User: How does this 93-residue minibinder sit on its target, a CobB/CobQ-like glutamine amidotransferase domain-containing protein from Actinomycetes?

Target: MIGGGFPEVYAPELSANEPLRAAVAGLAASGAPIAAECAGLLYLAHSLDGEPMCGVLAAKARMSERLTLGYREAVAVSDTSLAAAGTRVRGHEFHRTTIVPGAGPEPAWGLVHPERRTEGFAQGDVHASYLHVHWASVPGAAARFVDRCASPAG

Starting binder: GVVTVRVRDGDKSVELPVLEERAESIRALLRAFFRRERRRGGRKLSPRQRRRLRLFQRLWRLMKEDPSPEVAAELASSLMIGALLAAALRASQ

Co-folded model of the target and the binder:
């Protein structure tokens, strides 16, 4: 779920707050684990409707008239900050945006339902996608993420 | 709506406003962080970890000062930044 508001409502405030954008970008550059879903994905993008975002991801987002709503089944295609390769999750998408490209060179997910495609971004310990996952229900995910936050290497 | 997640571990506690639908996930992350800190047992942070912690503390301050409470809850809920949660924990001590 886009957290209680449309990206359109929050995007101008977030874009105008350059210190906050720079702080998030600096954390990403430091290798800190960051997990972003939906509105968070858009915030990490280069831009949303031409307004600057954090610039962590080489992807540009735009508002769309089309509603994307649906349940998804996904597989982690590589080891990420949240999940080992092969981990299966269920979640949903609910948004009125597009992002191009829709997946990075290393995708966040391999979606397997309703159709097979890649989606989202896994860049170091940054994990960003449209997919809303209830992480409390995924065994070990929280501990894995936190352990990477505290890692000397990361 | 916006709810407050509160997690306690002995004398340490953290309170973080988040979107209601993310509260259980954020609570799980905070509990995992407390368990990790107990296992660390007071070992010193590396220079890299200390630099990252300073960045996290700055982020936390910026999150509290400028955005409206609704925007802050949105970011906390849609950006599960482990460093943000760790910084919130240290700031609440």
């Amino acid at each position: 779920m886009i957290g209680g508001g449309f990206p359109e409502v929050y995007a101008p405030e977030l874009s105008a707050n350059e210190p906050l954008r720079a702080a998030v970008a600096g954390l990403a550059a430091s290798g800190a684990p960051i997990a972003a879903e939906c509105a968070g994905l858009l915030y990490l993008a280069h831009s949303l409707d031409g307004e600057p975002m954090c610039g962590v991801l080489a992807a540009k987002a735009r508002m769309s008239e089309r509603l994307t709503l649906g349940y998804r089944e996904a597989v982690a295609v590589s080891d990420t900050s949240l999940a080992a390769a092969g981990t299966r999750v269920r979640g949903h998408e609910f948004h009125r945006t597009t992002i191009v490209p829709g997946a990075g060179p290393e995708p966040a997910w391999g979606l397997v339902h309703p159709e097979r495609r890649t989606e989202g971004f896994a860049q170091g310990d940054v994990h960003a996608s449209y997919l809303h996952v209830h992480w409390a229900s995924v065994p070990g995910a929280a501990a894995r993420f936190v352990d990477r936050c505290a890692s000397p290497a990361g | 709506g916006v709810v407050t997640v509160r997690v306690r571990d002995g004398d340490k506690s953290v309170e973080l406003p988040v979107l209601e639908e993310r509260a259980e996930s954020i609570r799980a992350l905070l509990r995992a962080f407390f368990r990790r800190e107990r296992r660390r047992g007071g070992r010193k942070l590396s220079p890299r970890q200390r630099r990252r912690l300073r960045l996290f503390q700055r982020l936390w301050r910026l999150m509290k000062e400028d955005p409206s409470p609704e925007v802050a809850a949105e970011l906390a809920s849609s950006l599960m930044i482990g460093a943000l949660l760790a910084a919130a924990l240290r700031a609440s001590q």

Model: Binder helix 1 lies along the target's Ala136 to Ala150, and helix 2 covers its Pro19 to Ala32. Helix 3 reaches its Leu14 and Tyr43 and pairs backbone to backbone with the strand at Ala35 and Glu37. These structures, like all the effects on binding, are a prediction model's presumably reasonable guesses, not measurements. Substitutions are always in the binder, and each mutant is compared with the parent sequence, the best design so far.

User: Arg52 hydrogen-bonds to the backbone of target Ser30 and Gly154, while Met80 pairs with Ala35 and touches Trp135. Is Arg52 to Val with Met80 to Lys predicted to bind more weakly or more strongly?

Model: More weakly, the model predicts. Lys80 gains a salt bridge to target Glu37 but leaves Trp135, and Val52 only grazes the target. Losing arginine's long reach and hydrogen bonds plausibly contributes.

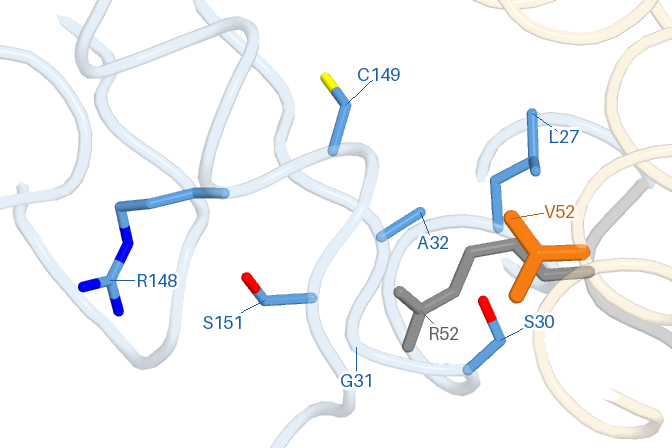
Arg52 to Val near target Leu27, Ser30 and Ala32, with the old side chain gray, the new one orange and target residues blue. Dashes in these pictures mark polar contacts in a single prediction; some don't hold up in repeat predictions, and the text doesn't count them.

User: Phe33 rests on target Val146, and Leu75 on Leu14 and Tyr43. Is Phe33 to Leu with Leu75 to Glu neutral?

Model: No, it's predicted to be highly detrimental, with no reliable placement of the binder. A carboxylate among nonpolar neighbors at 75 is a likely cause, though the smaller residue at 33 may contribute.

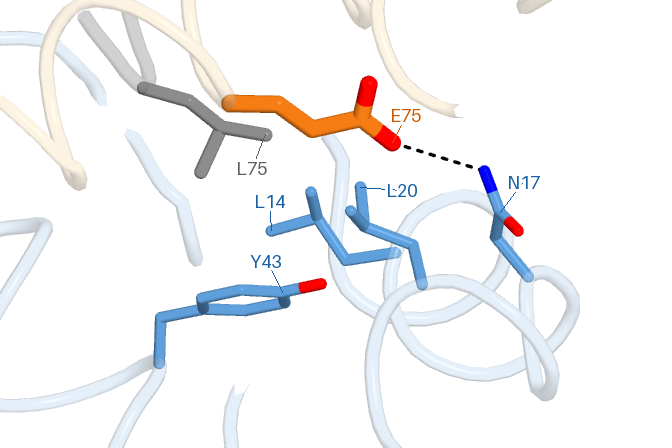
Leu75 to Glu beside target Leu14, Leu20 and Tyr43.

User: Glu24 touches target Ala136, Leu79 nestles among Ala36, Gly40, Tyr43 and Leu44, and Ile81 meets Ile34. Any benefit from Glu24 to Asp, Leu79 to Lys and Ile81 to Val?

Model: None. Together they're a large predicted liability, leaving the binding mode uncertain. Burying lysine's charge in that hydrophobic pocket is the chief suspect.

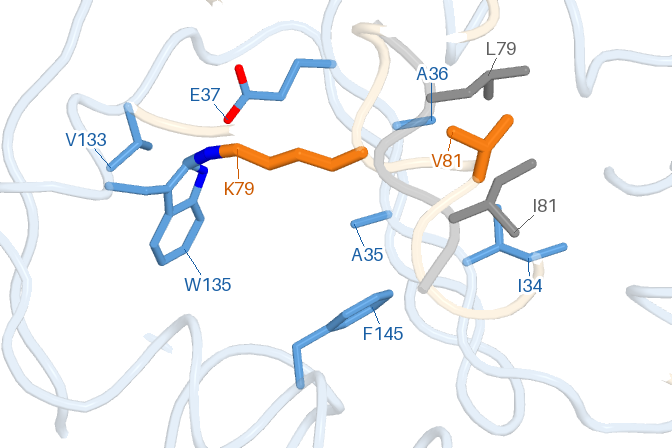
Leu79 to Lys and Ile81 to Val near target Ile34, Ala36 and Trp135.

User: Leu29 lies against target Ala142 and Phe145, and Ser68's backbone hydrogen-bonds to Glu13. Does Leu29 to Asp with Ser68 to Met disrupt association?

Model: Yes, severely in the prediction, and no trustworthy complex emerges. Aspartate would probably shed water at that nonpolar patch without finding a partner.

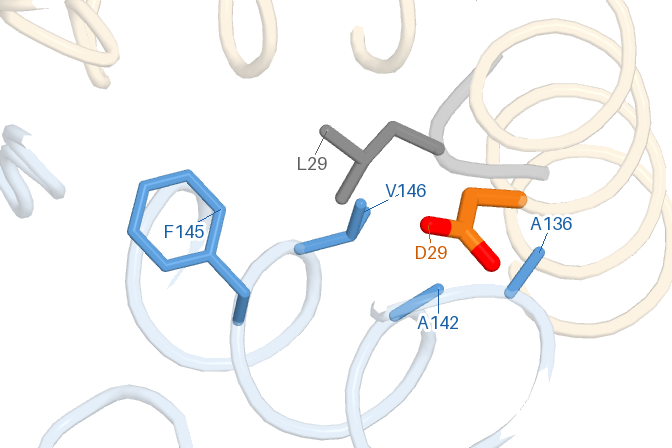
Leu29 to Asp near target Ala142 and Phe145, with the mutant laid onto the earlier design's pose.

User: Arg22 forms a salt bridge with target Glu37 and bonds to Val133's backbone, and Arg52 holds the Ser30 backbone. Is Arg22 to Asn with Arg52 to Ile better, worse or the same?

Model: Worse, by prediction. Asn22 just brushes target Glu37 and His132, and Ile52 keeps only a contact with target Ala32. Both arginines' polar links vanish, and either loss could matter.

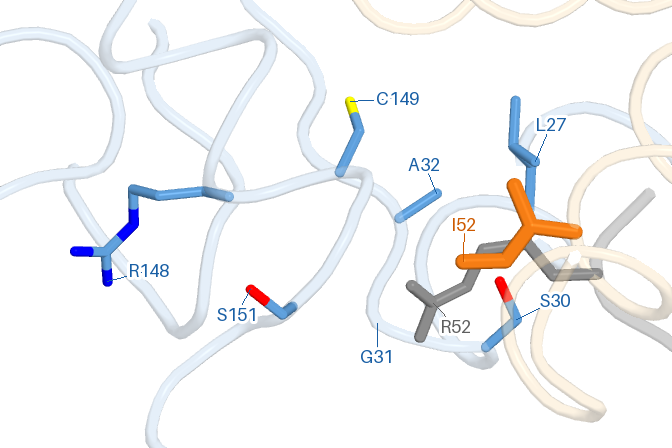
Arg52 to Ile near target Ser30, Gly31 and Ala32.

User: Arg22 has that salt bridge, and Asp66 skims target Glu13 and Asn17. Is Arg22 to Tyr with Asp66 to Gln expected to bind more weakly or more strongly?

Model: More strongly, according to the prediction, so this becomes the parent sequence. Tyr22 lies against target Glu37 and His132, while Gln66 lightly touches Glu13, Leu14, Asn17 and Leu20. The ring may replace the salt bridge with surface contact, and removing a negative charge near Glu13 may also help.

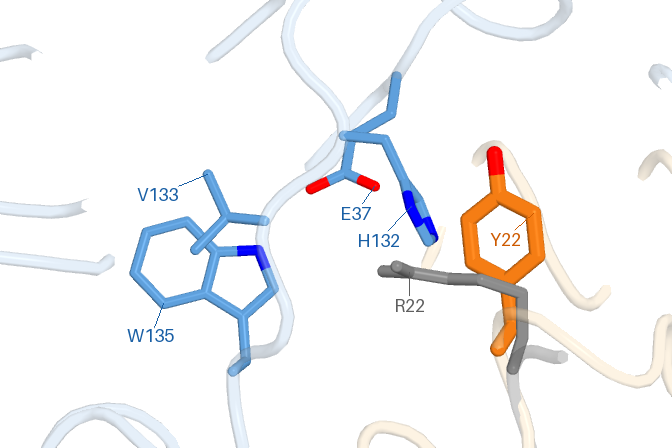
Arg22 to Tyr beside target Glu37, His132 and Val133.

User: In this parent sequence, Leu59 rests on target Ala23. Is Leu59 to Ile neutral?

Model: No, it's predicted to be beneficial, and it carries forward. Ile59 meets target Ala23, Val24 and Leu27, and binder Met63 now reaches Leu20. Isoleucine's branching may fit this helix face better, although leucine made the same contacts in the starting design.

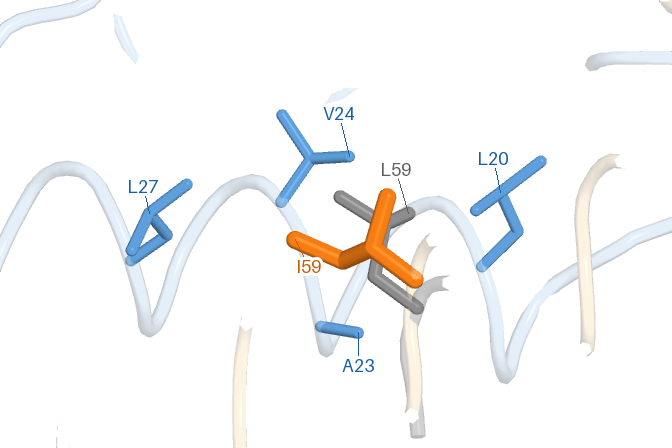
Leu59 to Ile against target Leu20, Ala23, Val24 and Leu27.

User: Glu21 touches target Met1 and Ile2. Any benefit from Glu21 to Asn?

Model: No benefit and no harm are predicted, so the parent sequence stays. Asn21 makes no lasting contact, suggesting that the target's N-terminus contributes little.

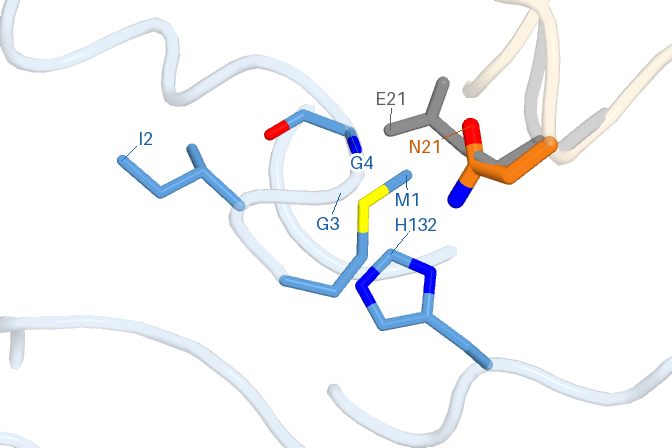
Glu21 to Asn near target Met1, Ile2 and His132.

User: Lys44 has no stable partner, Met63 touches target Leu20, and Val71 sits among Tyr10, Glu13 and Leu14. Do Lys44 to Pro, Met63 to Ala and Val71 to Arg disrupt association?

Model: Yes, modelled association weakens. Arg71 forms a salt bridge with target Glu13 but leaves Leu14, Ala63 hardly reaches Leu20, and Pro44 stays off the interface. The lost nonpolar contact may outweigh the new charge pair.

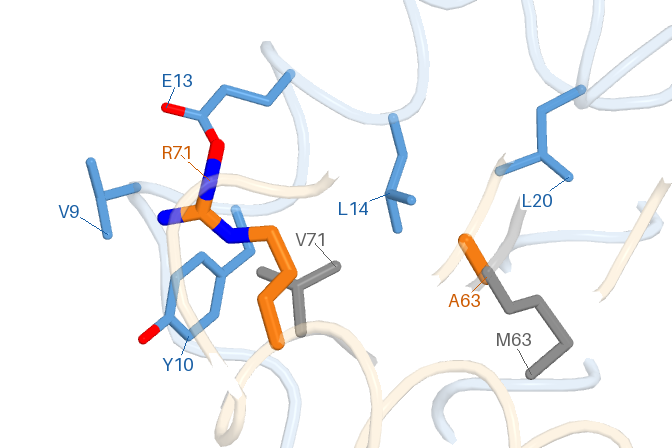
Val71 to Arg and Met63 to Ala near target Glu13, Leu14 and Leu20.

User: Phe56 touches target Leu27, and Ile59 spans Ala23, Val24 and Leu27. How does Phe56 to Glu with Ile59 to Gln compare?

Model: It's predicted to be far worse. Both still reach target Leu27, but Gln59 loses Val24. These polar groups probably pay to leave water and get no hydrogen bonds back.

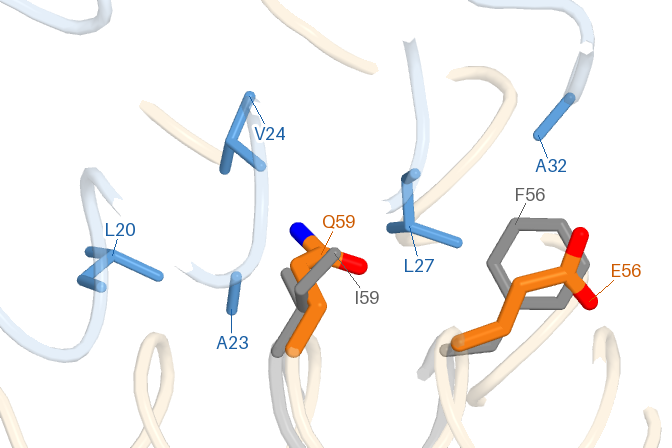
Ile59 to Gln and Phe56 to Glu against target Ala23, Val24 and Leu27.

User: Gln49 bonds to target Ala150's backbone and touches Pro152, Val71 contacts Tyr10, Glu13 and Leu14, and Met80 now only skims Ala35, Glu37 and Trp135. Would Gln49 to Glu, Val71 to Arg and Met80 to Ile weaken or strengthen predicted binding?

Model: Weaken it, most likely. Ile80 pairs with target Ala35, but Glu49 loses its hydrogen bond, and Arg71 again trades Leu14 for a salt bridge. That recurrence casts suspicion on arginine at 71 without isolating it.

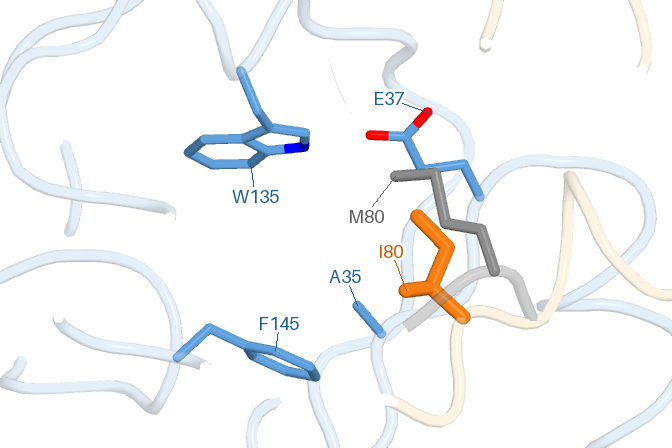
Met80 to Ile near target Ala35, Glu37 and Trp135.

User: Glu24 leans on target Ala136. Is Glu24 to Thr neutral?

Model: Yes, neutral in the prediction, and it isn't kept. Thr24 scarcely reaches Ala136, so that contact seems dispensable.

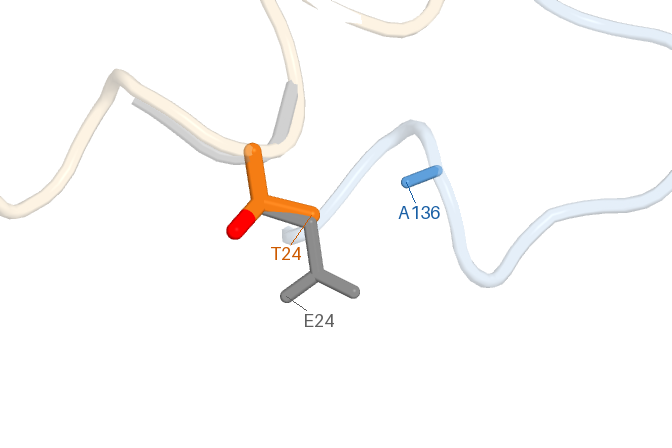
Glu24 to Thr beside target Ala136.

User: Glu21 touches target Met1 and Ile2, and Leu29 meets Ala142 and Phe145. Any benefit from Glu21 to Lys with Leu29 to Ala?

Model: None, it's a predicted liability. Lys21 only grazes target His132, and Ala29 touches Ala142 and Val146 but loses Phe145. Since position 21 tolerated asparagine, reduced bulk at 29 is the likelier cause.

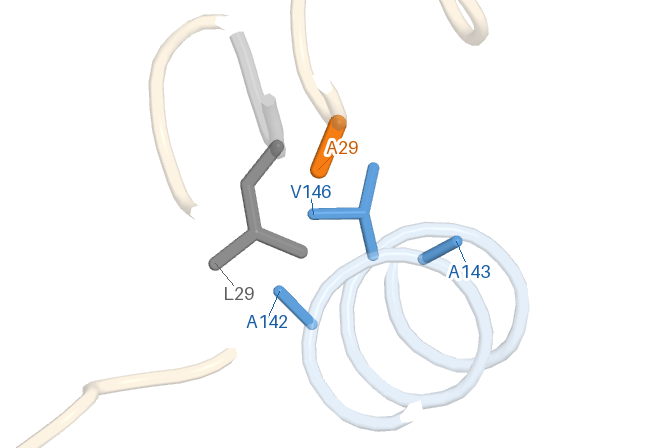
Leu29 to Ala near target Ala142 and Val146, with the old binder laid onto the new pose.

User: Ala28 touches target Ala136, Glu74 meets Phe6 and Ala39, and Ser78 bonds to the Glu37 and Gly40 backbones. Do Ala28 to Val, Glu74 to Met and Ser78 to His disrupt association?

Model: No, predicted association is about the same, and the parent sequence stands. Val28 keeps target Ala136, Met74 adds Pro7 and Leu14, and His78 keeps the strand pairing while bonding to the Glu37 and Ala39 backbones. The contacts don't explain why nothing is gained.

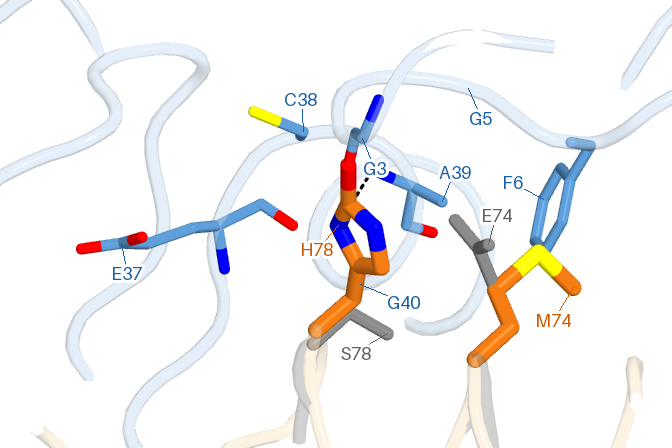
Ser78 to His and Glu74 to Met near target Phe6, Glu37 and Ala39.

User: Leu29 contacts target Ala142 and Phe145, and Phe56 contacts Leu27. Is Leu29 to Phe with Phe56 to Leu better, worse or the same?

Model: Better, by prediction, and both carry forward. Phe29 keeps those partners and adds target Leu82 and Trp135, while Leu56 retains Leu27. Fuller filling of a hydrophobic pocket would fit the poorer results with aspartate and alanine at 29, though each came with another substitution.

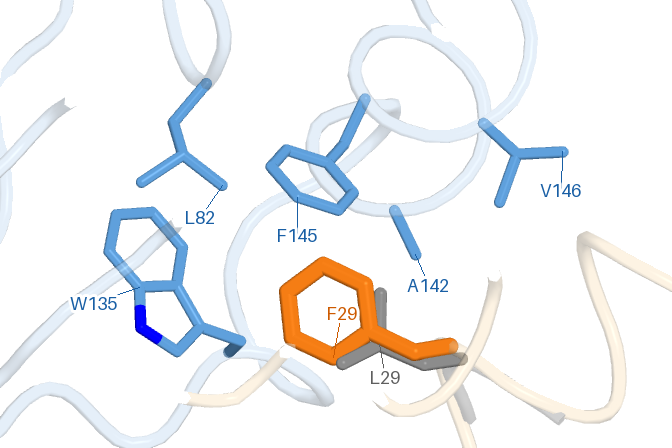
Leu29 to Phe among target Leu82, Trp135, Ala142 and Phe145.

User: Ser25 bonds to the backbone of target Val133 and Trp135. Is Ser25 to Thr predicted to bind more weakly or more strongly?

Model: Probably neither, so serine stays. Thr25 loses the Val133 bond but still holds Trp135, suggesting that either small hydroxyl side chain serves.

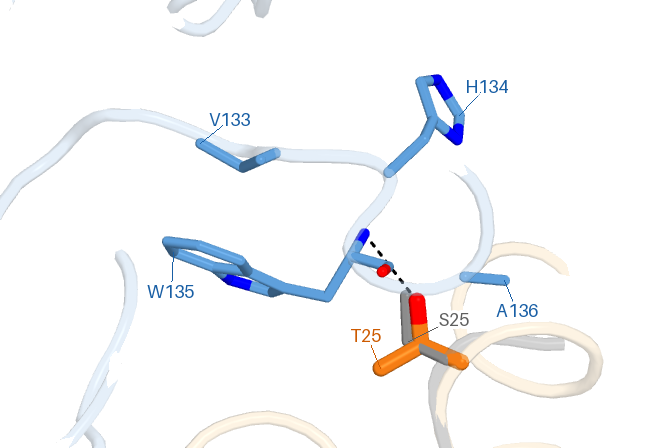
Ser25 to Thr beside target Val133 and Trp135.

User: Gln49 now just brushes target Ala150, Lys64 has no regular partner, and Pro67 touches Glu13. Are Gln49 to Glu, Lys64 to Glu and Pro67 to Met neutral together?

Model: No, they're predicted to be beneficial, and all are kept. Met67 spreads over target Glu13, Leu14, Asn17 and Leu20, while Glu49 remains marginal and Glu64 stays off the interface. Methionine's flexible, nonpolar reach is the most plausible explanation, though it isn't isolated.

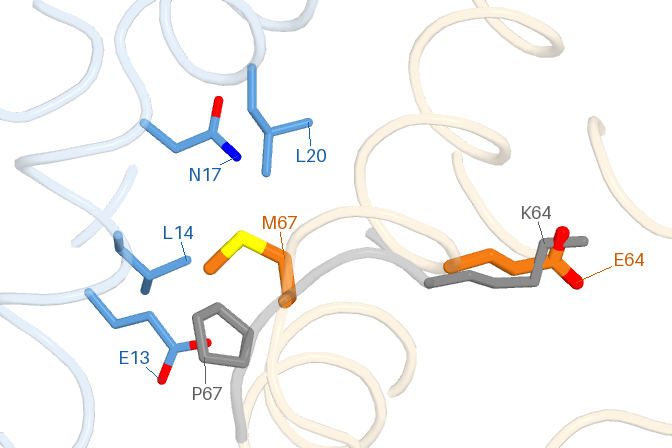
Pro67 to Met and Lys64 to Glu near target Glu13, Leu14, Asn17 and Leu20.

User: Which design is best overall?

Model: That last mutant, which is predicted to bind far better than the start and has a confidently modelled interface. It carries Tyr22, Phe29, Glu49, Leu56, Ile59, Glu64, Gln66 and Met67.

Final binder: GVVTVRVRDGDKSVELPVLEEYAESIRAFLRAFFRRERRRGGRKLSPRERRRLRLLQRIWRLMEEQMSPEVAAELASSLMIGALLAAALRASQ

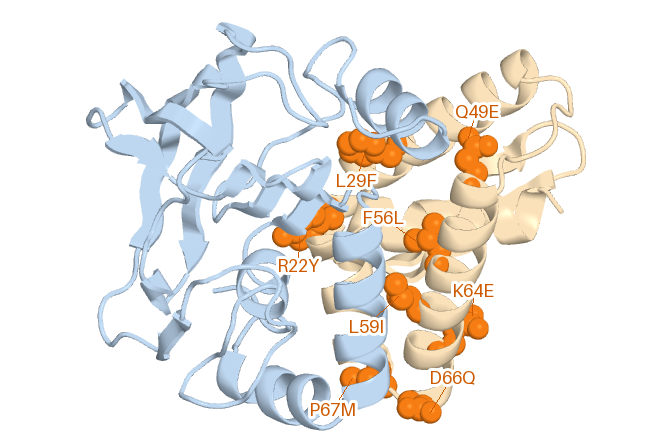
The whole final complex, with the target pale blue, the binder pale orange and side chains that differ from the start as orange spheres.

User: What does this target want from a binder?

Model: The predictions favor well-fitted hydrophobic side chains. Binder position 29 suits a large aromatic against target Trp135 and Phe145. Positions 56 and 59 suit leucine and isoleucine against target Leu27. Met67 and Val71 cover the area around target Leu14, while Leu75 and Leu79 meet Tyr43.

Around these, the favored design has tyrosine at 22, a small hydroxyl at 25, a long hydrogen-bond donor at 52, and backbone pairing between 78 and target Glu37. Positions 21 and 24 appear tolerant.

The predictions argue against charged or polar groups at 29, 56, 59, 75 and 79, shrinking 29 or 52, and trading nonpolar contact for a salt bridge at 71. Those warnings are inferences, since each comes from mutants with several substitutions.